# Editing a minibinder against a DUF488 protein

The target is a DUF488 domain-containing protein from the Terrabacteria group, possibly just one domain of it. Its binding site is a surface of helices and loops where hydrophobic side chains lie among charged ones.

Target sequence: MPIRMKRIYEEKTVDGVRILVDRLWPRGISKENAALDFWPKELTPSTELRKAYHEEVLSYEEFQSSYWEELKRIPLQEDLMEKWRGLLKEKDLILLSSVKDLEKSHVPVLKRFLEMRLGETQKD

Starting minibinder, 76 residues: NKKEEKKAALLVNLLGFQFVQKNFGITGPEAAFNAALAIAEAAGSAETMRLLQLGFKYVMEEEEEEEKEEEEEQQQ

This is the structural model for those sequences.
């Protein structure tokens, strides 16, 4: 519940910490309209992994497992996690992506990873 | 065929990247490629070396495209 996923093209109707979780800036959206609070490119999947998934070398299940392992190995994320843990006391974290199908993307994996790291359990 | 070869090259490159990242903590694409290539060379596998080189080419092409897109956005 406190960590949500949305397409960045959806209307901004909920207050929350806006976090872009894509490596590339979304086409057609100005910095003003995006109103991002964070753009943590270091949490996105590696180019090797993205290319392999895009070219259908991996199933979605294999992509999910590989990305989870990449996330576990990212160094120096403790400062960011502490900051986001503090922000969660007041606001939801909103994970934004331009991907067409959020459910078949990297975003659900990152959401579950953040739920683990921030110590919060979500009911969905 | 060329499509199947591309998939094989991407898989071999990904597995090499994952192996060196897990076992040696190497994170950059070029550094990971060089480490994986050295391992394949020591094992005497010319086919693995070939596929790693081809897969790395595809990865670097993708990163070049992403860098161009970032530069265009930042210049706006």
């Amino acid at each position: 519940m406190p960590i949500r996923m949305k397409r960045i093209y959806e209307e901004k109707t909920v207050d929350g910490v806006r976090i872009l979780v894509d490596r590339l800036w979304p086409r057609g959206i100005s910095k003003e309209n995006a109103a991002l609070d964070f753009w943590p490119k270091e949490l996105t999947p590696s180019t090797e992994l993205r290319k392999a998934y895009h070219e259908e070398v991996l199933s979605y299940e294999e992509f999910q497992s590989s990305y989870w392992e990449e996330l576990k190995r990212i160094p120096l994320q403790e400062d960011l996690m502490e900051k986001w843990r503090g922000l969660l006391k007041e606001k939801d974290l909103i994970l934004l992506s331009s991907v067409k199908d959020l459910e078949k993307s990297h975003v659900p994996v990152l959401k579950r990873f953040l739920e683990m790291r921030l110590g919060e359990t979500q009911k969905d | 065929n060329k499509k199947e070869e591309k998939k094989a090259a991407l898989l071999v490159n990904l597995l090499g990247f994952q192996f060196v990242q897990k076992n040696f903590g190497i994170t950059g694409p070029e550094a990971a490629f060089n480490a994986a290539l050295a391992i394949a060379e020591a094992a005497g596998s010319a086919e693995t070396m070939r596929l790693l080189q081809l897969g790395f080419k595809y990865v670097m092409e993708e990163e070049e495209e992403e860098e161009k897109e970032e530069e265009e956005e930042q210049q706006q």

At the start, binder helix 1 lies along the target's E48, L49, E55, V57 and L58, extending to its R73. Helix 3 meets target T47 and E48, and the acidic tail that follows reaches several basic target residues.

All structures and binding effects here are computed, and however plausible, none has been measured. Each variant edits the current lead, the best binder so far, and is compared with it.

## 1. F17K and V59A

Q: What happens with F17K in helix 1 and V59A in helix 3?

A: The variant scores below the starting design, which stays. Binder F17 rests against target S46 and E48, and binder V59 against target T47 and E48. The edited binder cannot be placed reliably, so lost hydrophobic packing is only a possible explanation.

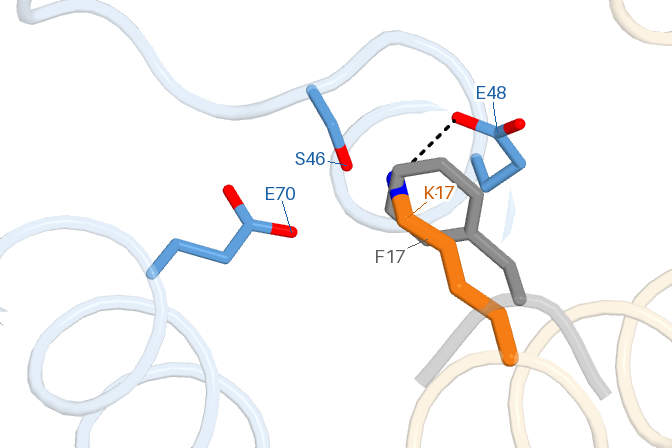
F17K beside target S46, E48 and E70, with the old side chain gray, the new one orange and target residues blue. Only one of the repeated predictions is pictured each time, with dashes for its possible hydrogen bonds; the description keeps to bonds found in a majority of the models.

## 2. L11R and E73Q

Q: How do L11R in helix 1 and E73Q in the tail fare?

A: They bring a predicted gain and are carried forward. Arginine keeps leucine's contact with target V57 and adds a hydrogen bond to its backbone, plausibly anchoring the helix. Binder position 73 only grazes the target before and after, while binder E70 gains a salt bridge to target R23.

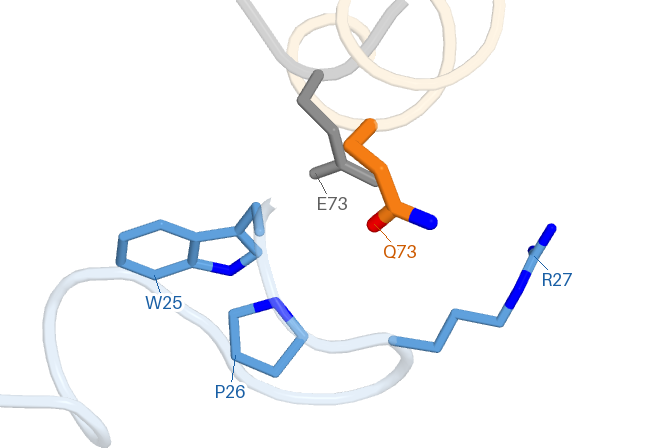
E73Q near target W25, P26 and R27.

## 3. L14R and K22E

Q: What follows from L14R and K22E, both in helix 1?

A: The variant scores far below the current lead and is dropped. Binder R14 gains a salt bridge to target E48 and a hydrogen bond to target S66, but loses leucine's contact with target L49. Binder position 22 lets go of target R73. The new polar bonds may not repay putting a charge among leucines.

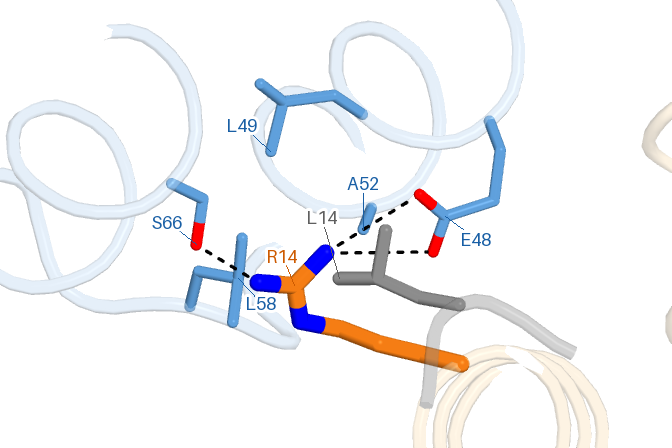
L14R among target E48, L49, A52, L58 and S66.

## 4. Q21V and E70P

Q: What do Q21V in helix 1 and E70P in the tail do?

A: The pair is computed to be favorable and joins the current lead. Valine has less contact with target R73 than glutamine, and proline gives up salt bridges to target R23 and K41. The binder shifts, and its Y58 gains a backbone hydrogen bond to target K51. The new placement may help, since the lost contacts do not explain a gain.

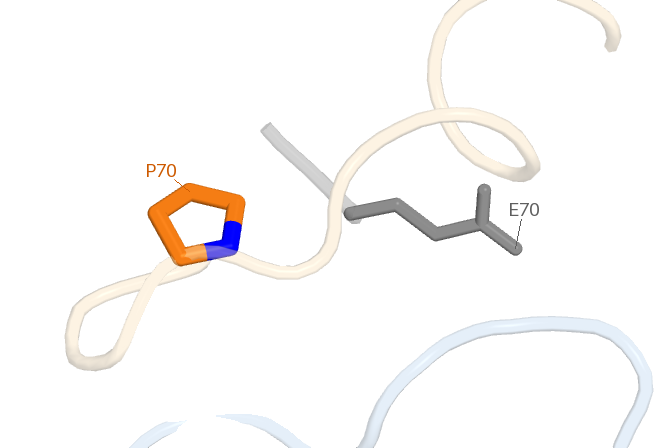
E70P, with the old binder laid onto the new pose.

## 5. F17V and V59A

Q: What if F17V and V59A shrink two hydrophobic side chains?

A: The predicted loss is large, and neither edit stays. Binder V17 only brushes target E48, and binder A59 only skims target T47 and K51. The hydrogen bond from binder Y58 also disappears. The smaller side chains probably leave this patch poorly covered.

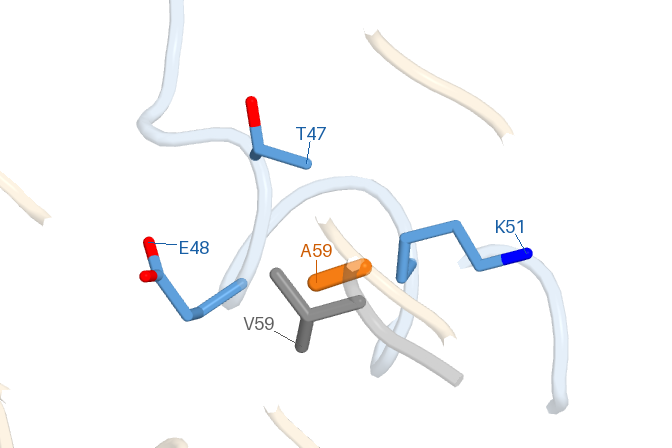
V59A beside target T47, E48 and K51.

## 6. F17R and E69I

Q: How does the binder take F17R with the tail edit E69I?

A: The pair is predicted to be severely damaging and is discarded. It removes the ring lying against target S46 and E48, along with a glutamate that pairs with target K31 and touches W39 there. No dependable model of the complex emerges to show which matters more.

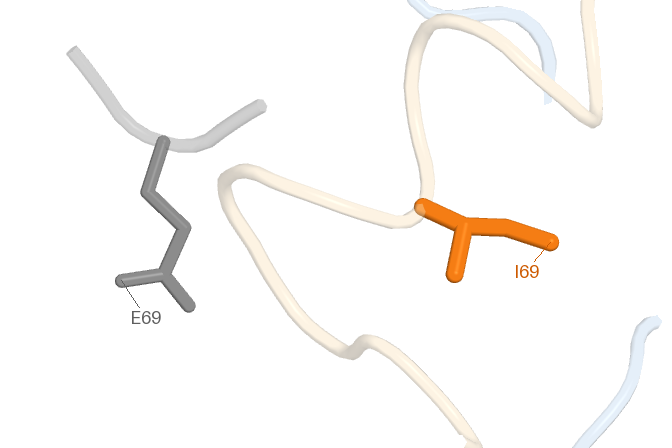
E69I, with the old binder overlaid on the new pose.

## 7. Q18D and V21W

Q: What comes of Q18D and V21W in helix 1?

A: They are predicted to be tolerated, scoring about level, and the current lead stands. Both positions previously make only glancing contact. Now aspartate forms a salt bridge with target R73, and tryptophan covers target E70, R73 and I74. Extra contacts here bring no evident benefit.

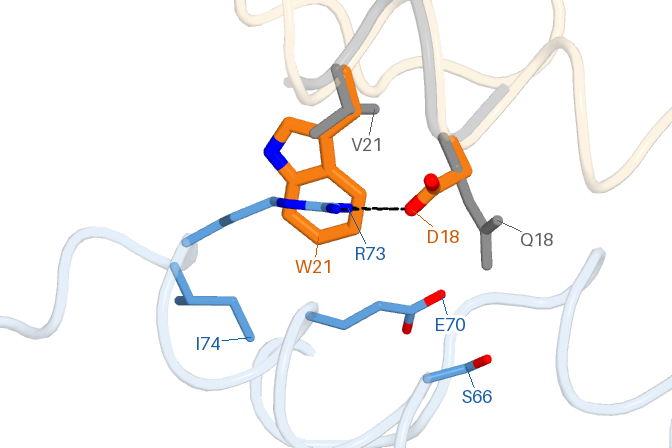
V21W and Q18D with target S66, E70, R73 and I74.

## 8. K22D and Y58W

Q: Where do K22D in helix 1 and Y58W in helix 3 leave the design?

A: It scores far below the current lead, which is retained. Binder D22 forms a salt bridge with target R73, where lysine simply rests against it. Binder W58, however, loses tyrosine's backbone hydrogen bond to target K51. The bulkier ring may unseat helix 3, but either edit could be responsible.

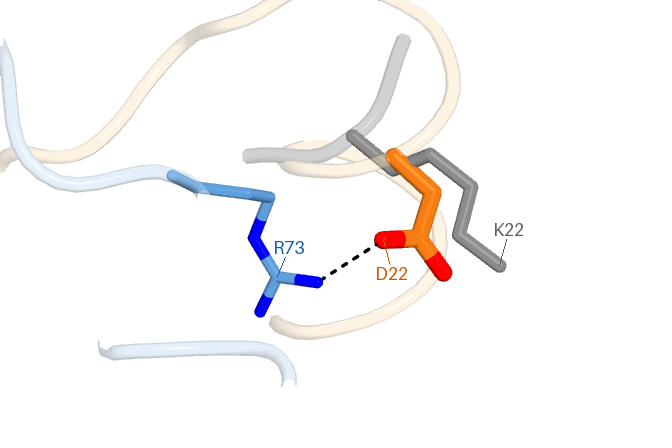
K22D beside target R73.

## 9. L14K and F17Y

Q: What is the effect of L14K and F17Y in helix 1?

A: They are computed to be strongly unfavorable and are set aside. Binder L14 normally nestles against target E48, L49 and L58, with binder F17 alongside. The variant has no trustworthy placement, though added charge and a hydroxyl plausibly suit this close packing poorly.

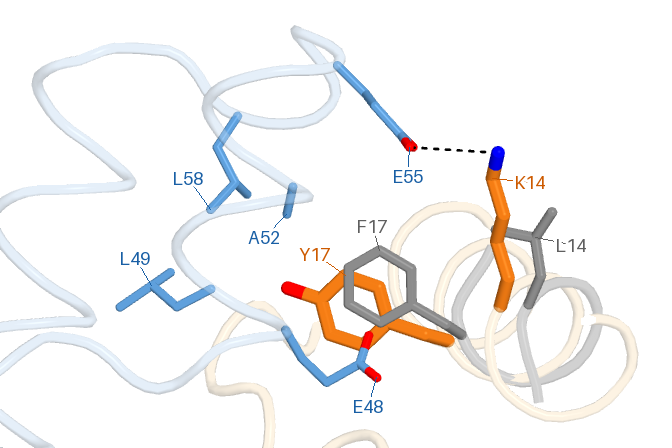
F17Y and L14K with target E48, L49, A52, E55 and L58, the old binder laid onto the new pose.

## 10. V21Y and E65F

Q: What happens when V21Y and E65F add aromatic rings to helix 1 and the tail?

A: A large predicted loss follows, so both are dropped. Tyrosine meets target R73 more fully than valine, while binder position 65 still only grazes target L24. Binder E66 loses target L24, and binder E69 gains target W25. These modest changes do not explain the result.

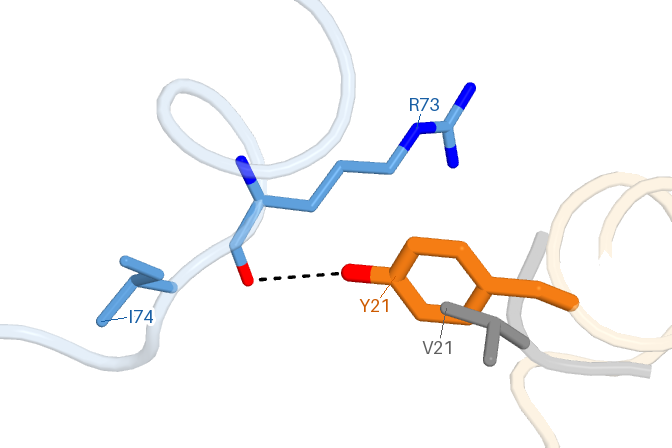
V21Y near target R73 and I74.

## 11. K7Y and E61W

Q: How about K7Y in helix 1 and E61W just past helix 3?

A: They are predicted to be highly damaging and are not kept. Beforehand, binder K7 leans on target V57, and binder E61 lightly touches target K51. The new complex is too uncertain to reveal a cause.

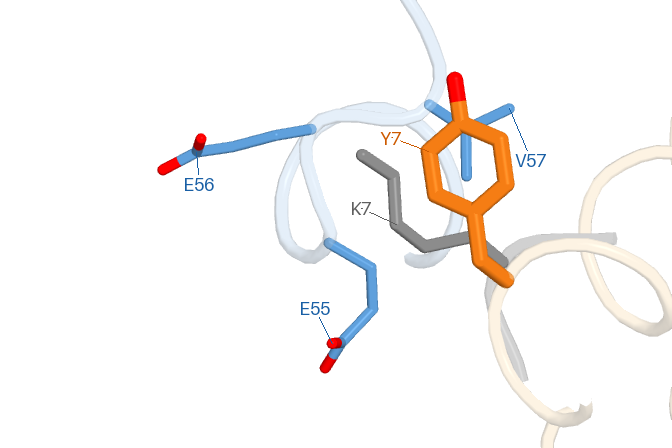
K7Y beside target E55, E56 and V57.

## 12. L10N and K22N

Q: How does helix 1 respond to L10N and K22N?

A: The variant scores far below the current lead and is discarded. Binder position 10 loses most of its contact with target E55, and binder Y58 loses its hydrogen bond. Binder N22 gains one to target R73. A short polar residue may be a poor substitute for leucine's packing surface.

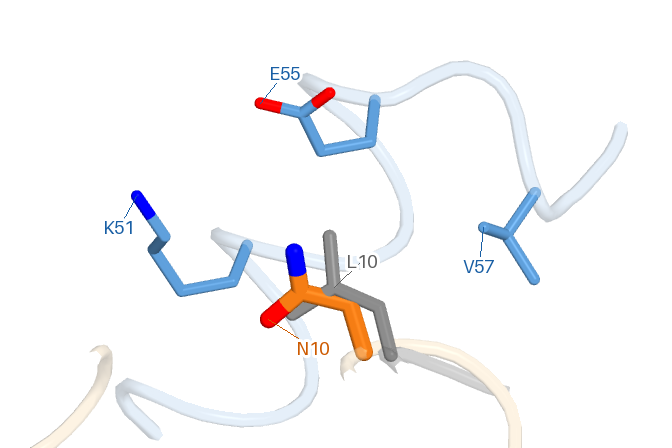
L10N with target K51, E55 and V57.

## 13. Q73E and Q74E

Q: What if Q73E and Q74E make the tail more acidic?

A: The change is predicted to be neutral, and the current lead stays. Neither position holds a lasting target contact before or after. Since Q73E undoes an edit from variant 2, this hints that L11R matters more in that pair.

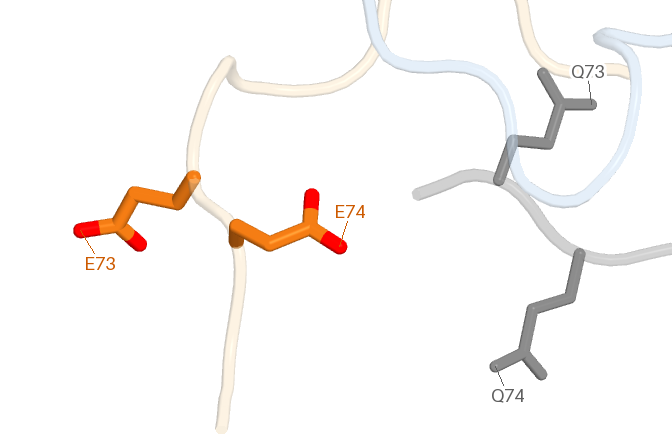
Q74E and Q73E, with the old binder overlaid on the new pose.

## 14. N1Q and K22Q

Q: What results from N1Q at the binder's tip and K22Q in helix 1?

A: The pair is computed to be unfavorable and is dropped. Binder position 1 stays clear of the target, and binder Q22 lies against target R73 as lysine does. The contacts offer no clear explanation.

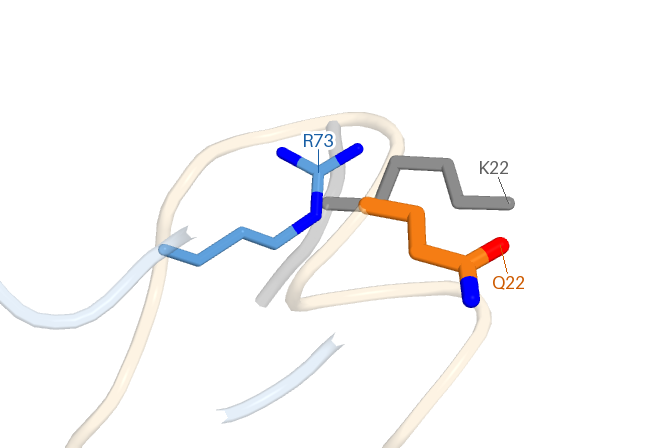
K22Q beside target R73.

## 15. K7Q and E62P

Q: How do K7Q in helix 1 and E62P in the tail fare?

A: They are predicted to be advantageous and enter the current lead. Glutamine keeps the contact with target V57 and adds a hydrogen bond to the backbone of target E55. Proline gives up only a faint contact with target K51. The new bond may help, as may a stiffer tail, even though binder K22 now sits near the like charge of target R73.

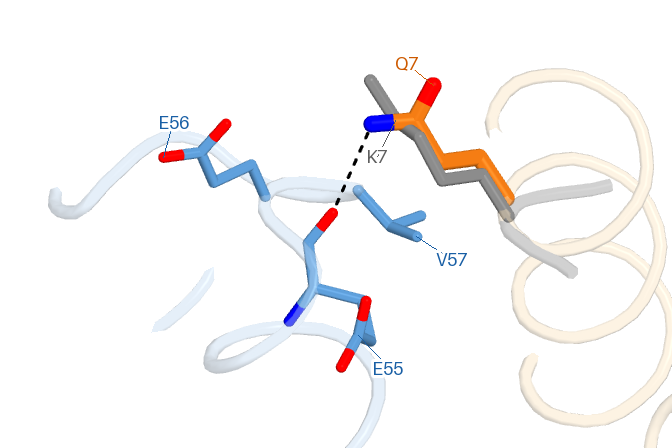
K7Q with target E55, E56 and V57.

## 16. V59E and M60W

Q: What do V59E and M60W do in helix 3?

A: They bring a large predicted loss and are not adopted. Binder E59 still touches target T47 and E48 and adds a hydrogen bond to the latter's backbone, but it also brings two negative charges together. Binder W60 loses methionine's slight contact with target K51. Repulsion is a plausible cause, though not isolated.

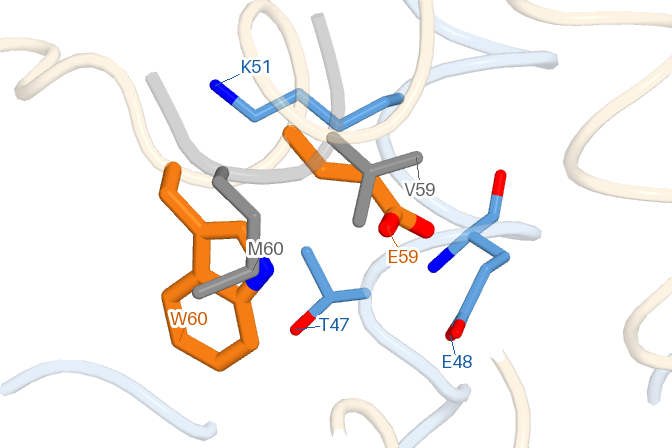
V59E and M60W near target T47, E48 and K51.

## What the predictions favor

The best design is variant 15, carrying K7Q, L11R, Q21V, E62P, E70P and E73Q. It scores far above the start, with a confidently modelled interface.

Final sequence: NKKEEKQAALRVNLLGFQFVVKNFGITGPEAAFNAALAIAEAAGSAETMRLLQLGFKYVMEPEEEEEKEPEEQQQQ

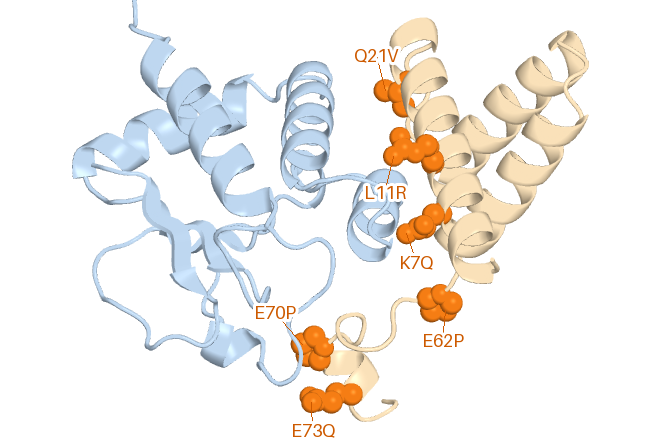
The final complex, with the target pale blue, the binder pale orange and side chains that differ from the start as orange spheres.

The predictions favor a hydrophobic binder face: L10 against target E55, L14 against target E48, L49 and L58, F17 against target S46 and E48, and V59 against target T47 and E48. Beside it, they favor long polar side chains, binder Q7 and R11, that reach the target backbone at E55 and V57. Binder Y58, with its backbone hydrogen bond to target K51, appears worth keeping. So does binder K22, for reasons the contacts leave unclear.

Because the edits come in pairs, lessons about single positions are inferences. Some tail salt bridges seem dispensable, and variants adding aromatic rings around the edges show no predicted gain. Above all, the predictions favor keeping binder positions 10, 14, 17 and 59 hydrophobic, avoiding smaller, polar or charged replacements.